# A nanobody against a Hypocreales reductase

Our target is a reductase from the fungal order Hypocreales, possibly just one domain of it: MPRKSTTPSFSEKDIPDLKGYVIIVTGGNSGIGYETSFQLAKRGARVYIGGRSIKRVEDAIDQMNQAHGAKLDIRFLRLDLNDLK

We start from this nanobody, with both chains numbered sequentially rather than by an antibody scheme: QVQLQESGGGLVQAGGSLRLSCAASERLSSNSIVGWFRQGPGKEREFAAAIWLRYDSTYYADSVKGRFTISRDNDKNTVYLQMNSLKPDDTAVYYCAAVDIIPGVGVLVPRTFDYWGQGTQVTVSS

Predicted structure:
Amino acid sequence: MPRKSTTPSFSEKDIPDLKGYVIIVTGGNSGIGYETSFQLAKRGARVYIGGRSIKRVEDAIDQMNQAHGAKLDIRFLRLDLNDLK
Amino acid sequence: QVQLQESGGGLVQAGGSLRLSCAASERLSSNSIVGWFRQGPGKEREFAAAIWLRYDSTYYADSVKGRFTISRDNDKNTVYLQMNSLKPDDTAVYYCAAVDIIPGVGVLVPRTFDYWGQGTQVTVSS
């Protein structure tokens, strides 16, 4: 899997301010994608979470906002992962 | 190999408009993101706008949102950047770039794009 690193190779506490960045995370409503989306958005990035189900993605965004205590700049992107094959 | 060619740059007064074009030498994949990047004097190349061809979803840097519009021609291998309300700070060489998206994380920054045009100069005078 060609991975275009979109997060610094540092530890989470060393991630720089990402204000002004636009990031797309496929499968960002669960698992590693969820945690990645959350950490990037906490640093100020605009994150698009790609998924088939708006409800599942919106539930994930609500969970992230609640855990953070404020509204993050995270948005739904309708995406079918089968289209990427 | 895909080649990208920008056109439409030039000199314009502040408040004016320009439309840039990016022509691809062959059909781009529907999973391609085509983006516009710019490099001002003494600055690093930065993201301005992008479009994901399959979904026609568009992405903008905060510095251009509301003023720039990216679009594409369905019948041609061409992506456009309409630039309105131009400011002197928009002065830069504008580059068209493309990348094929795979599952994972895609950051819209220069080093994640694989194909690049030669650039077109946009100069906005006050």

The site centres on a target strand, Y21 to T26, met by the binder's CDR3. Beside it, target residues R46, Y48 and R75 to L84 mostly face CDR2 and nearby framework. All structures and binding effects here are computed, and none has been tested experimentally. Each variant is compared with the best design so far, the parent sequence.

## 1. T112N

We begin in CDR3, where T112 has no stable contact with the target. Asparagine ranks about the same, so we keep threonine. The new side chain finds no partner either, which probably explains the indifference.

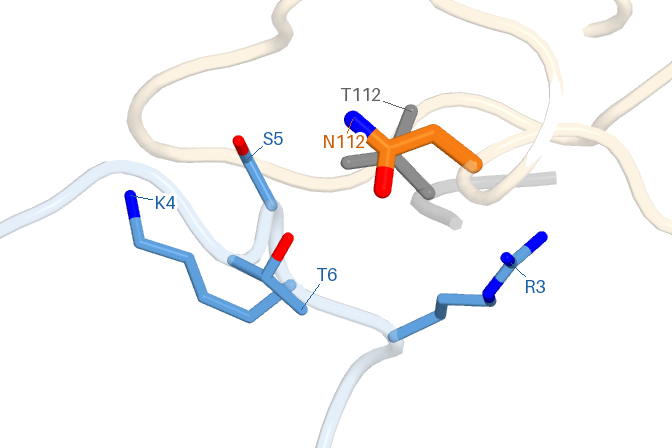
T112N near target residues R3 to T6, with the old side chain gray, the new one orange and the target blue. Throughout, dashed lines are the polar contacts of just the one model drawn; the text counts only contacts that most of the models share.

## 2. G104A

G104, in CDR3, hydrogen bonds through its backbone to target T26. Adding a methyl group gives a predicted loss. The complex cannot be modelled reliably, so the contacts offer no explanation.

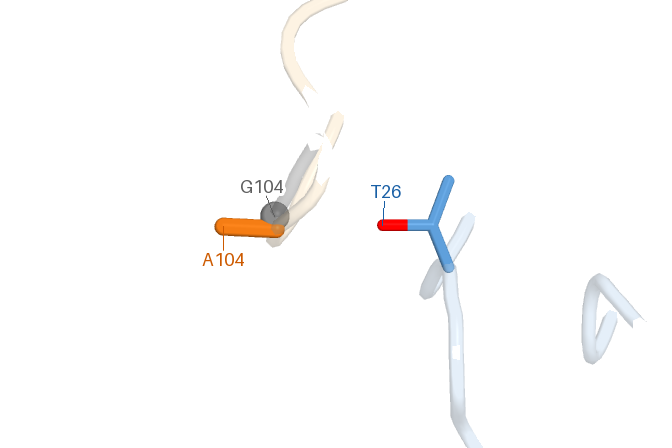
G104A beside target T26.

## 3. Y55S

In CDR2, Y55 rests against target L79 and hydrogen bonds to D83 and the backbone of D80. With serine, we expect a far weaker binder. No dependable pose emerges, but serine is plausibly too short to span these partners.

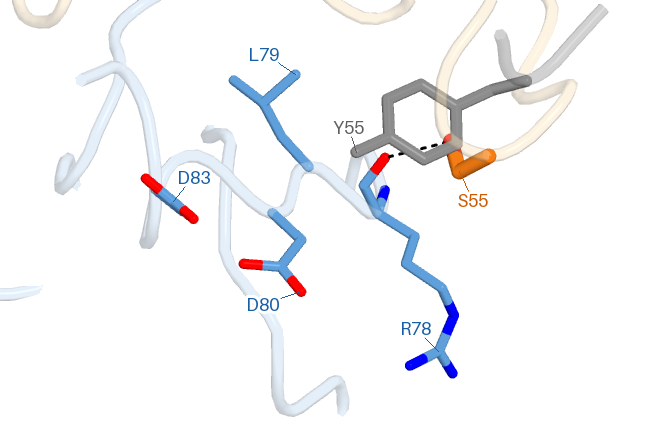
Y55S with target R78, L79, D80 and D83.

## 4. P103S

P103 of CDR3 lies against target L84. The serine variant is level by the score, and proline stays. Serine only grazes target T26, while binder N31 loses target D83 and L84, and binder W52 also loses L84. Apparently these contacts are dispensable here.

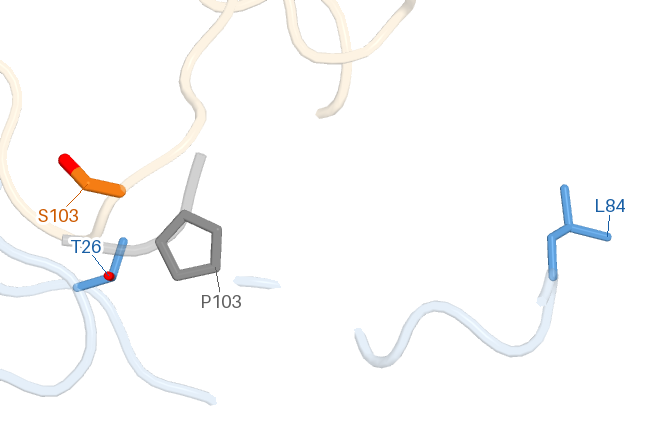
P103S with target T26 and L84.

## 5. L108I

L108, in CDR3, meets target V22 with both a backbone hydrogen bond and its side chain. Its isomer isoleucine ranks far worse, and the binding mode becomes uncertain. Branching next to the backbone may spoil a close fit, suggesting that hydrophobicity alone is insufficient.

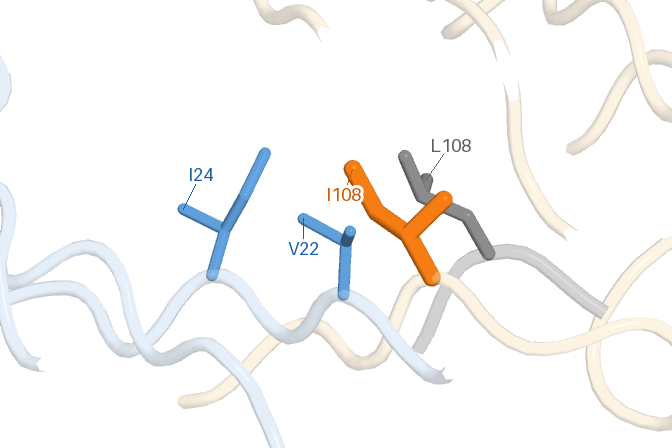
L108I with target V22 and I24.

## 6. Y59F

Y59 of CDR2 covers target V22, I24 and Y48. Removing its hydroxyl brings a large predicted gain, and Y59F enters the parent sequence. Phenylalanine contacts I24, Y48 and now L77. This largely nonpolar patch probably prefers a ring without a hydroxyl, which is costly to take out of water.

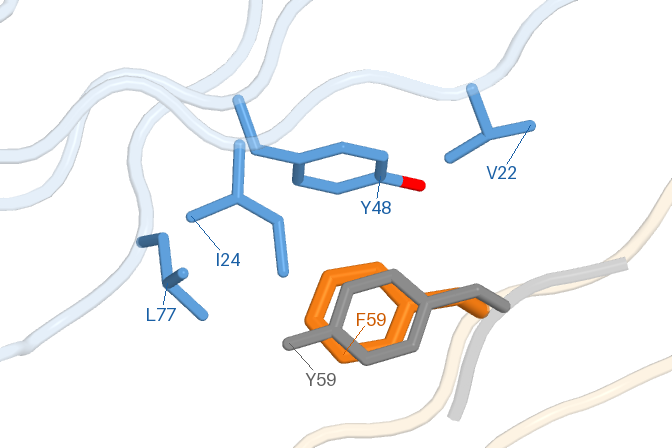
Y59F with target V22, I24, Y48 and L77.

## 7. G106M

G106, in CDR3, pairs its backbone with that of target I24. Methionine is superior by the score, so we carry it forward alongside Y59F.

The backbone bond remains, and the contact changes lie elsewhere. Binder I101 gains target I24, binder P103 gains L81, and binder Y55 trades L79 and D80 for R78, while binder W52 loses L84. The benefit may come from the loops settling differently.

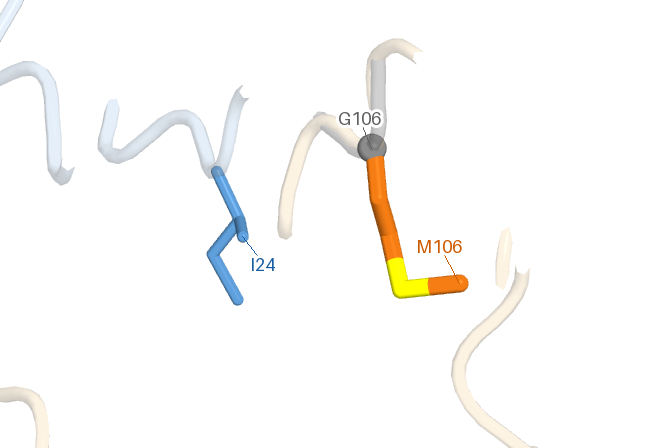
G106M beside target I24.

## 8. F59H

In the parent sequence, F59 touches target V22, I24, Y48 and L77. Histidine is computed to be strongly unfavorable. Of those four it keeps only V22, turning to hydrogen bond with target R46, and binder F47 loses V22. A polar bond seems poor compensation for uncovering the hydrophobic patch.

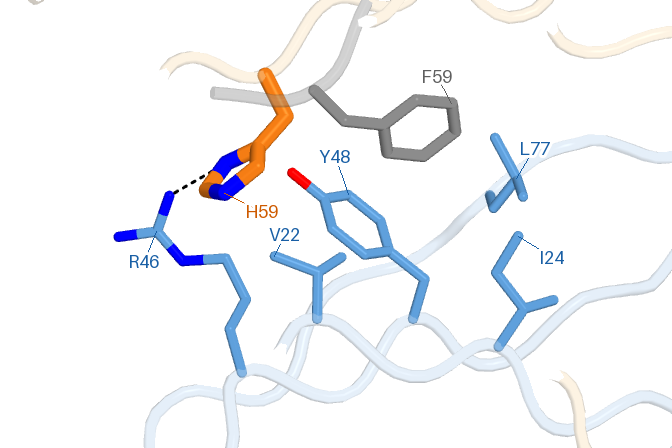
F59H with target V22, I24, R46, Y48 and L77.

## 9. S57V

S57 of CDR2 just brushes target L77. Valine ranks worse. It does pack against L77, but binder Y55 loses target R78 and binder P103 loses L81. The added bulk may buy one contact by displacing others.

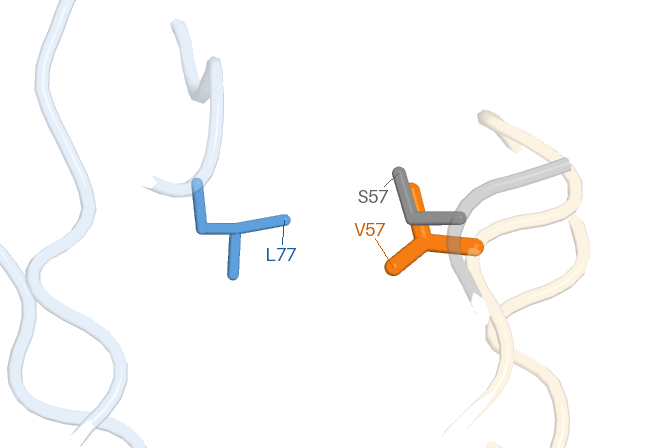
S57V beside target L77.

## 10. I101S

I101, in CDR3, bridges target I24 and L84. The serine variant is expected to be a weaker binder. Serine holds no lasting contact, and although binder W52 picks up I24, that apparently cannot replace the hydrophobic bridge.

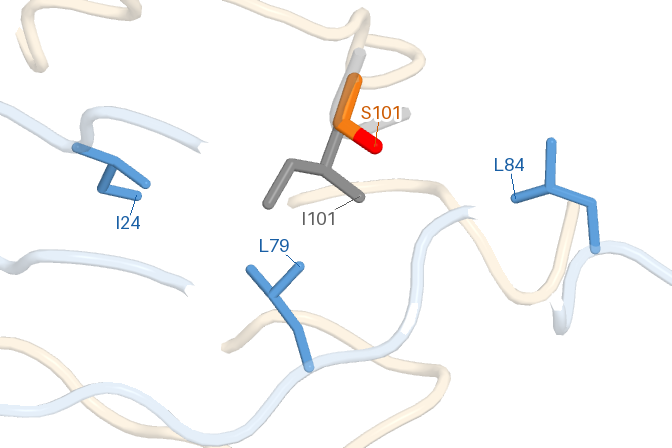
I101S with target I24, L79 and L84.

## 11. F59P

We return to F59 and its target partners V22, I24, Y48 and L77. Proline is inferior by the score. It reaches only Y48, so reduced coverage of the patch is again the likely cause.

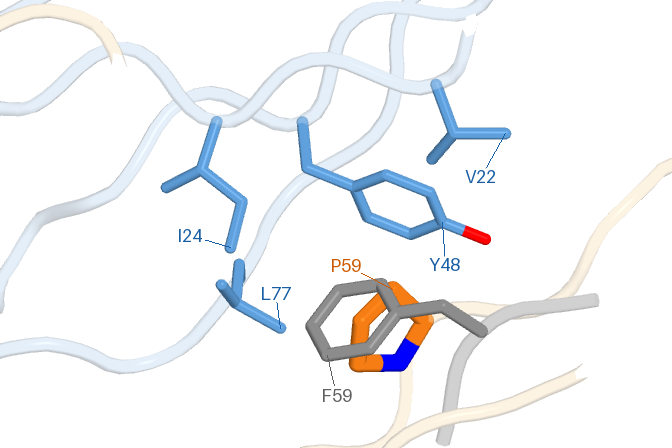
F59P with target V22, I24, Y48 and L77.

## 12. L108W

Now L108, which sits against target V22, becomes tryptophan. The result is a large predicted loss. Tryptophan keeps both interactions with V22 and adds I24, but binder F59 loses V22, binder I101 loses I24, and binder R54 loses its salt bridge to target D83. The big ring probably crowds its neighbours.

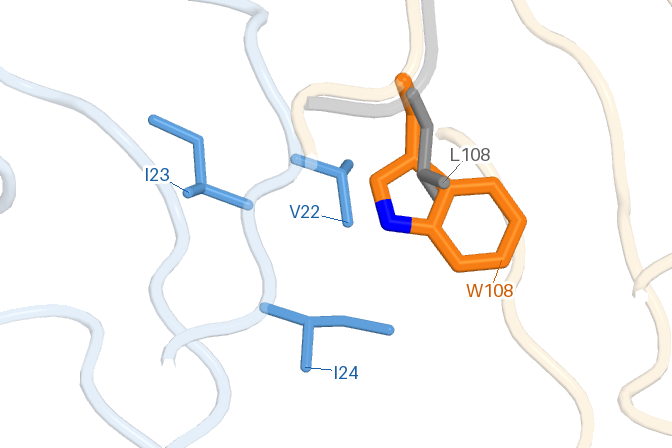
L108W with target V22, I23 and I24.

## 13. V107I

V107 of CDR3 nestles against target Y21 and I23. Isoleucine leaves the ranking essentially unchanged and is not adopted. It touches the same pair, so the extra carbon seems to add little.

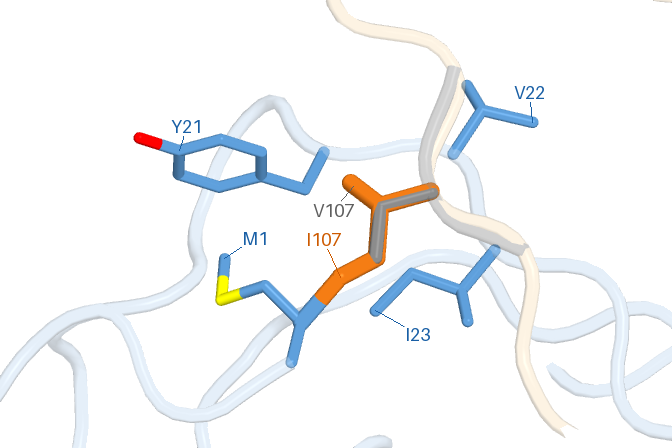
V107I with target M1, Y21, V22 and I23.

## 14. G104Q

G104, with its backbone bonds to target T26, now becomes glutamine. The variant ties with the parent sequence, which keeps glycine. Glutamine preserves the backbone pairing, while contacts elsewhere are both gained and lost. Simple lack of room is therefore unlikely to explain the alanine result.

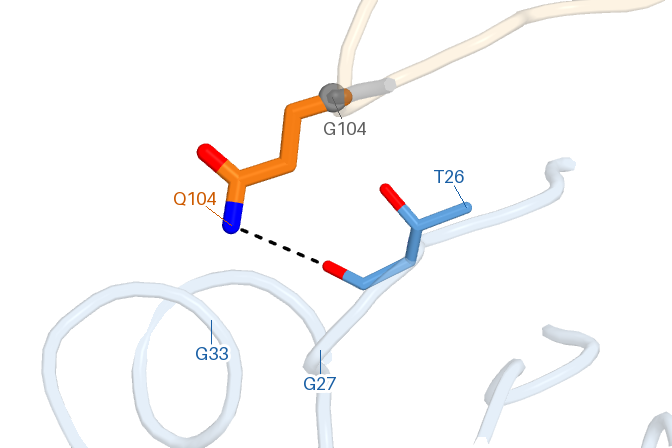
G104Q with target T26, G27 and G33.

## 15. V105T

V105, in CDR3, leans on target V25. Threonine is computed to be about neutral, and valine remains. The new side chain lightly touches target I23, I24, V25, T36 and L40. Its valine-like shape may be enough here.

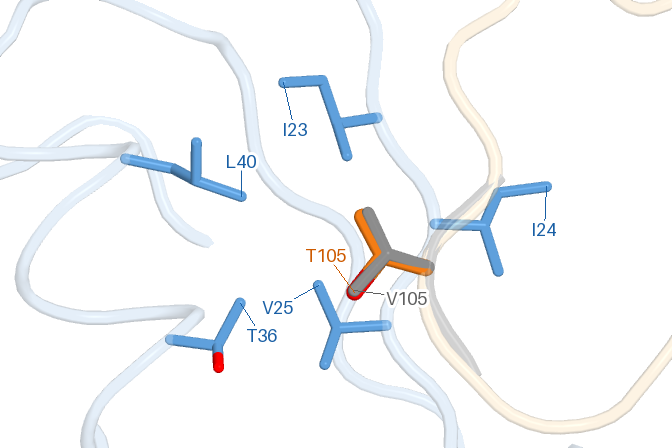
V105T with target I23, I24, V25, T36 and L40.

## 16. G104S

Next, serine replaces G104 opposite target T26. It ranks about equally and is not carried forward. The backbone pairing survives, and binder W52 and Y55 gain packing as binder N31 and R54 lose bonds to target D83. These shifts may cancel out.

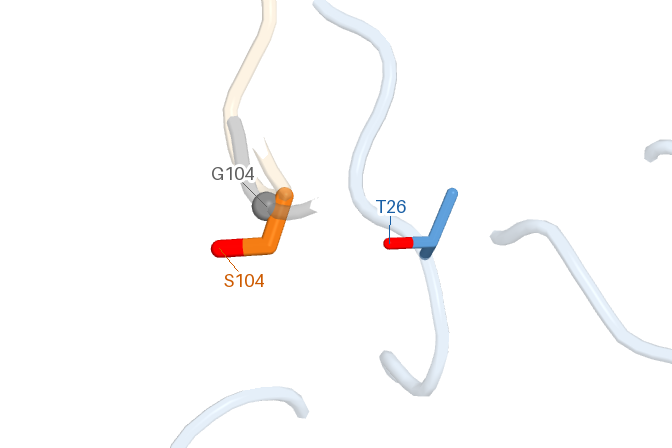
G104S beside target T26.

## 17. V109T

V109 of CDR3 contacts target Y21. With threonine we see no clear predicted change, so valine stays. Threonine makes the same contact, suggesting that this position tolerates a hydroxyl.

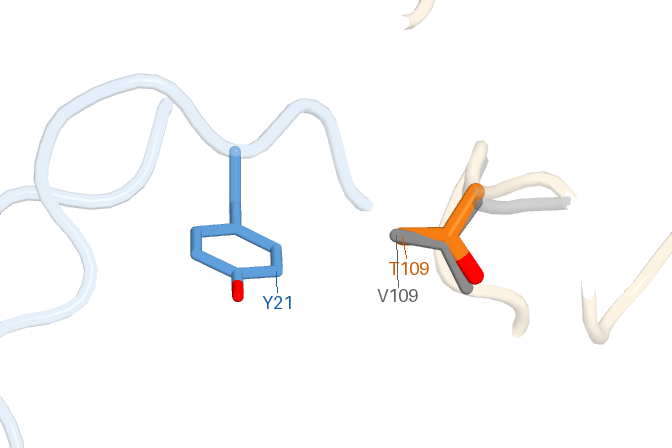
V109T beside target Y21.

## 18. L108S

Here L108, packed and hydrogen bonded to target V22, shrinks to serine. The variant is far inferior by the score and yields no trustworthy pose. Taken with isoleucine and tryptophan, this suggests that leucine's particular size and shape matter.

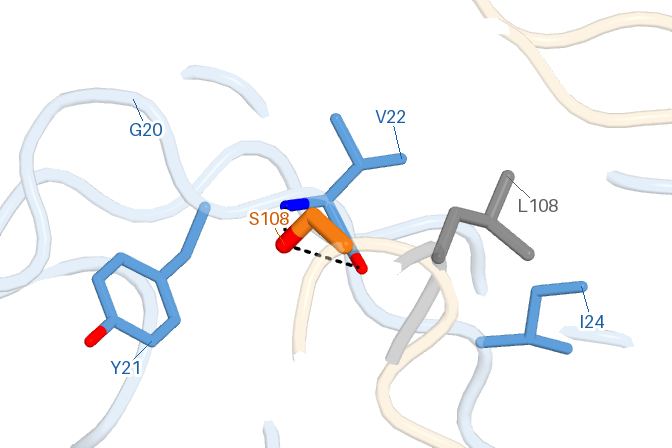
L108S with target G20, Y21, V22 and I24.

## 19. M106Y

M106 meets target I24 through a backbone bond. Tyrosine ranks on a par with it, and we retain methionine. The bond persists, while binder W52 and Y55 recover contacts they lost with G106M. Those particular shifts are thus unlikely to explain methionine's advantage over glycine, which remains unclear.

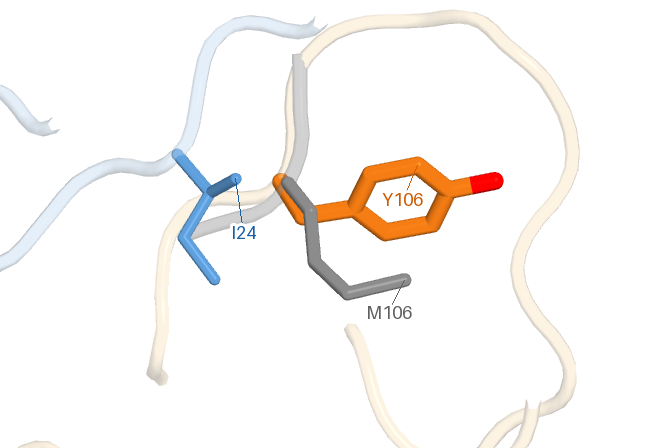
M106Y beside target I24.

## What this target wants

The best design carries Y59F/G106M and ranks far better than the start, with a confidently predicted interface: QVQLQESGGGLVQAGGSLRLSCAASERLSSNSIVGWFRQGPGKEREFAAAIWLRYDSTFYADSVKGRFTISRDNDKNTVYLQMNSLKPDDTAVYYCAAVDIIPGVMVLVPRTFDYWGQGTQVTVSS

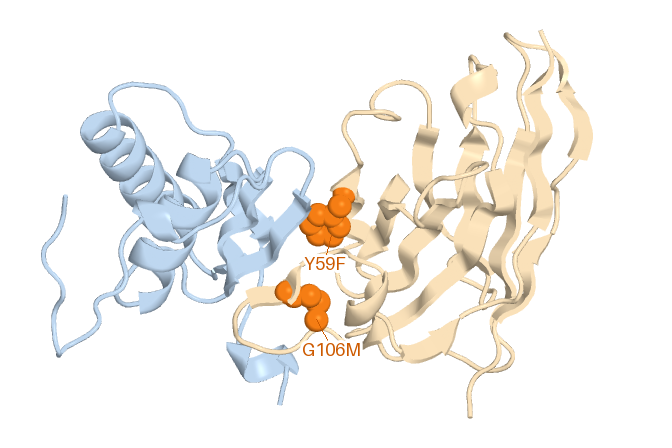
The final complex, with the target pale blue, the binder pale orange and the Y59F/G106M side chains as orange spheres.

The predictions favor a CDR3 that runs along the target strand, with binder positions 104, 106 and 108 pairing their backbones with target T26, I24 and V22. Binder position 108 wants leucine, and 106 does better with methionine or tyrosine than with glycine.

Around that pairing, they favor hydrophobic cover: binder F59 over target V22, I24, Y48 and L77, and binder I101 between I24 and L84. They also favor a long, hydrogen-bonding tyrosine at binder position 55, reaching target D83, and a small serine at 57.

Binder positions 103, 105, 107, 109 and 112 each accept the one mutation tried, without predicted gain. The changes to avoid are histidine or proline at 59, serine at 55 or 101, valine at 57, alanine at 104, and reshaping the leucine at 108. In these models, a new contact can be a poor bargain when neighbouring residues lose theirs.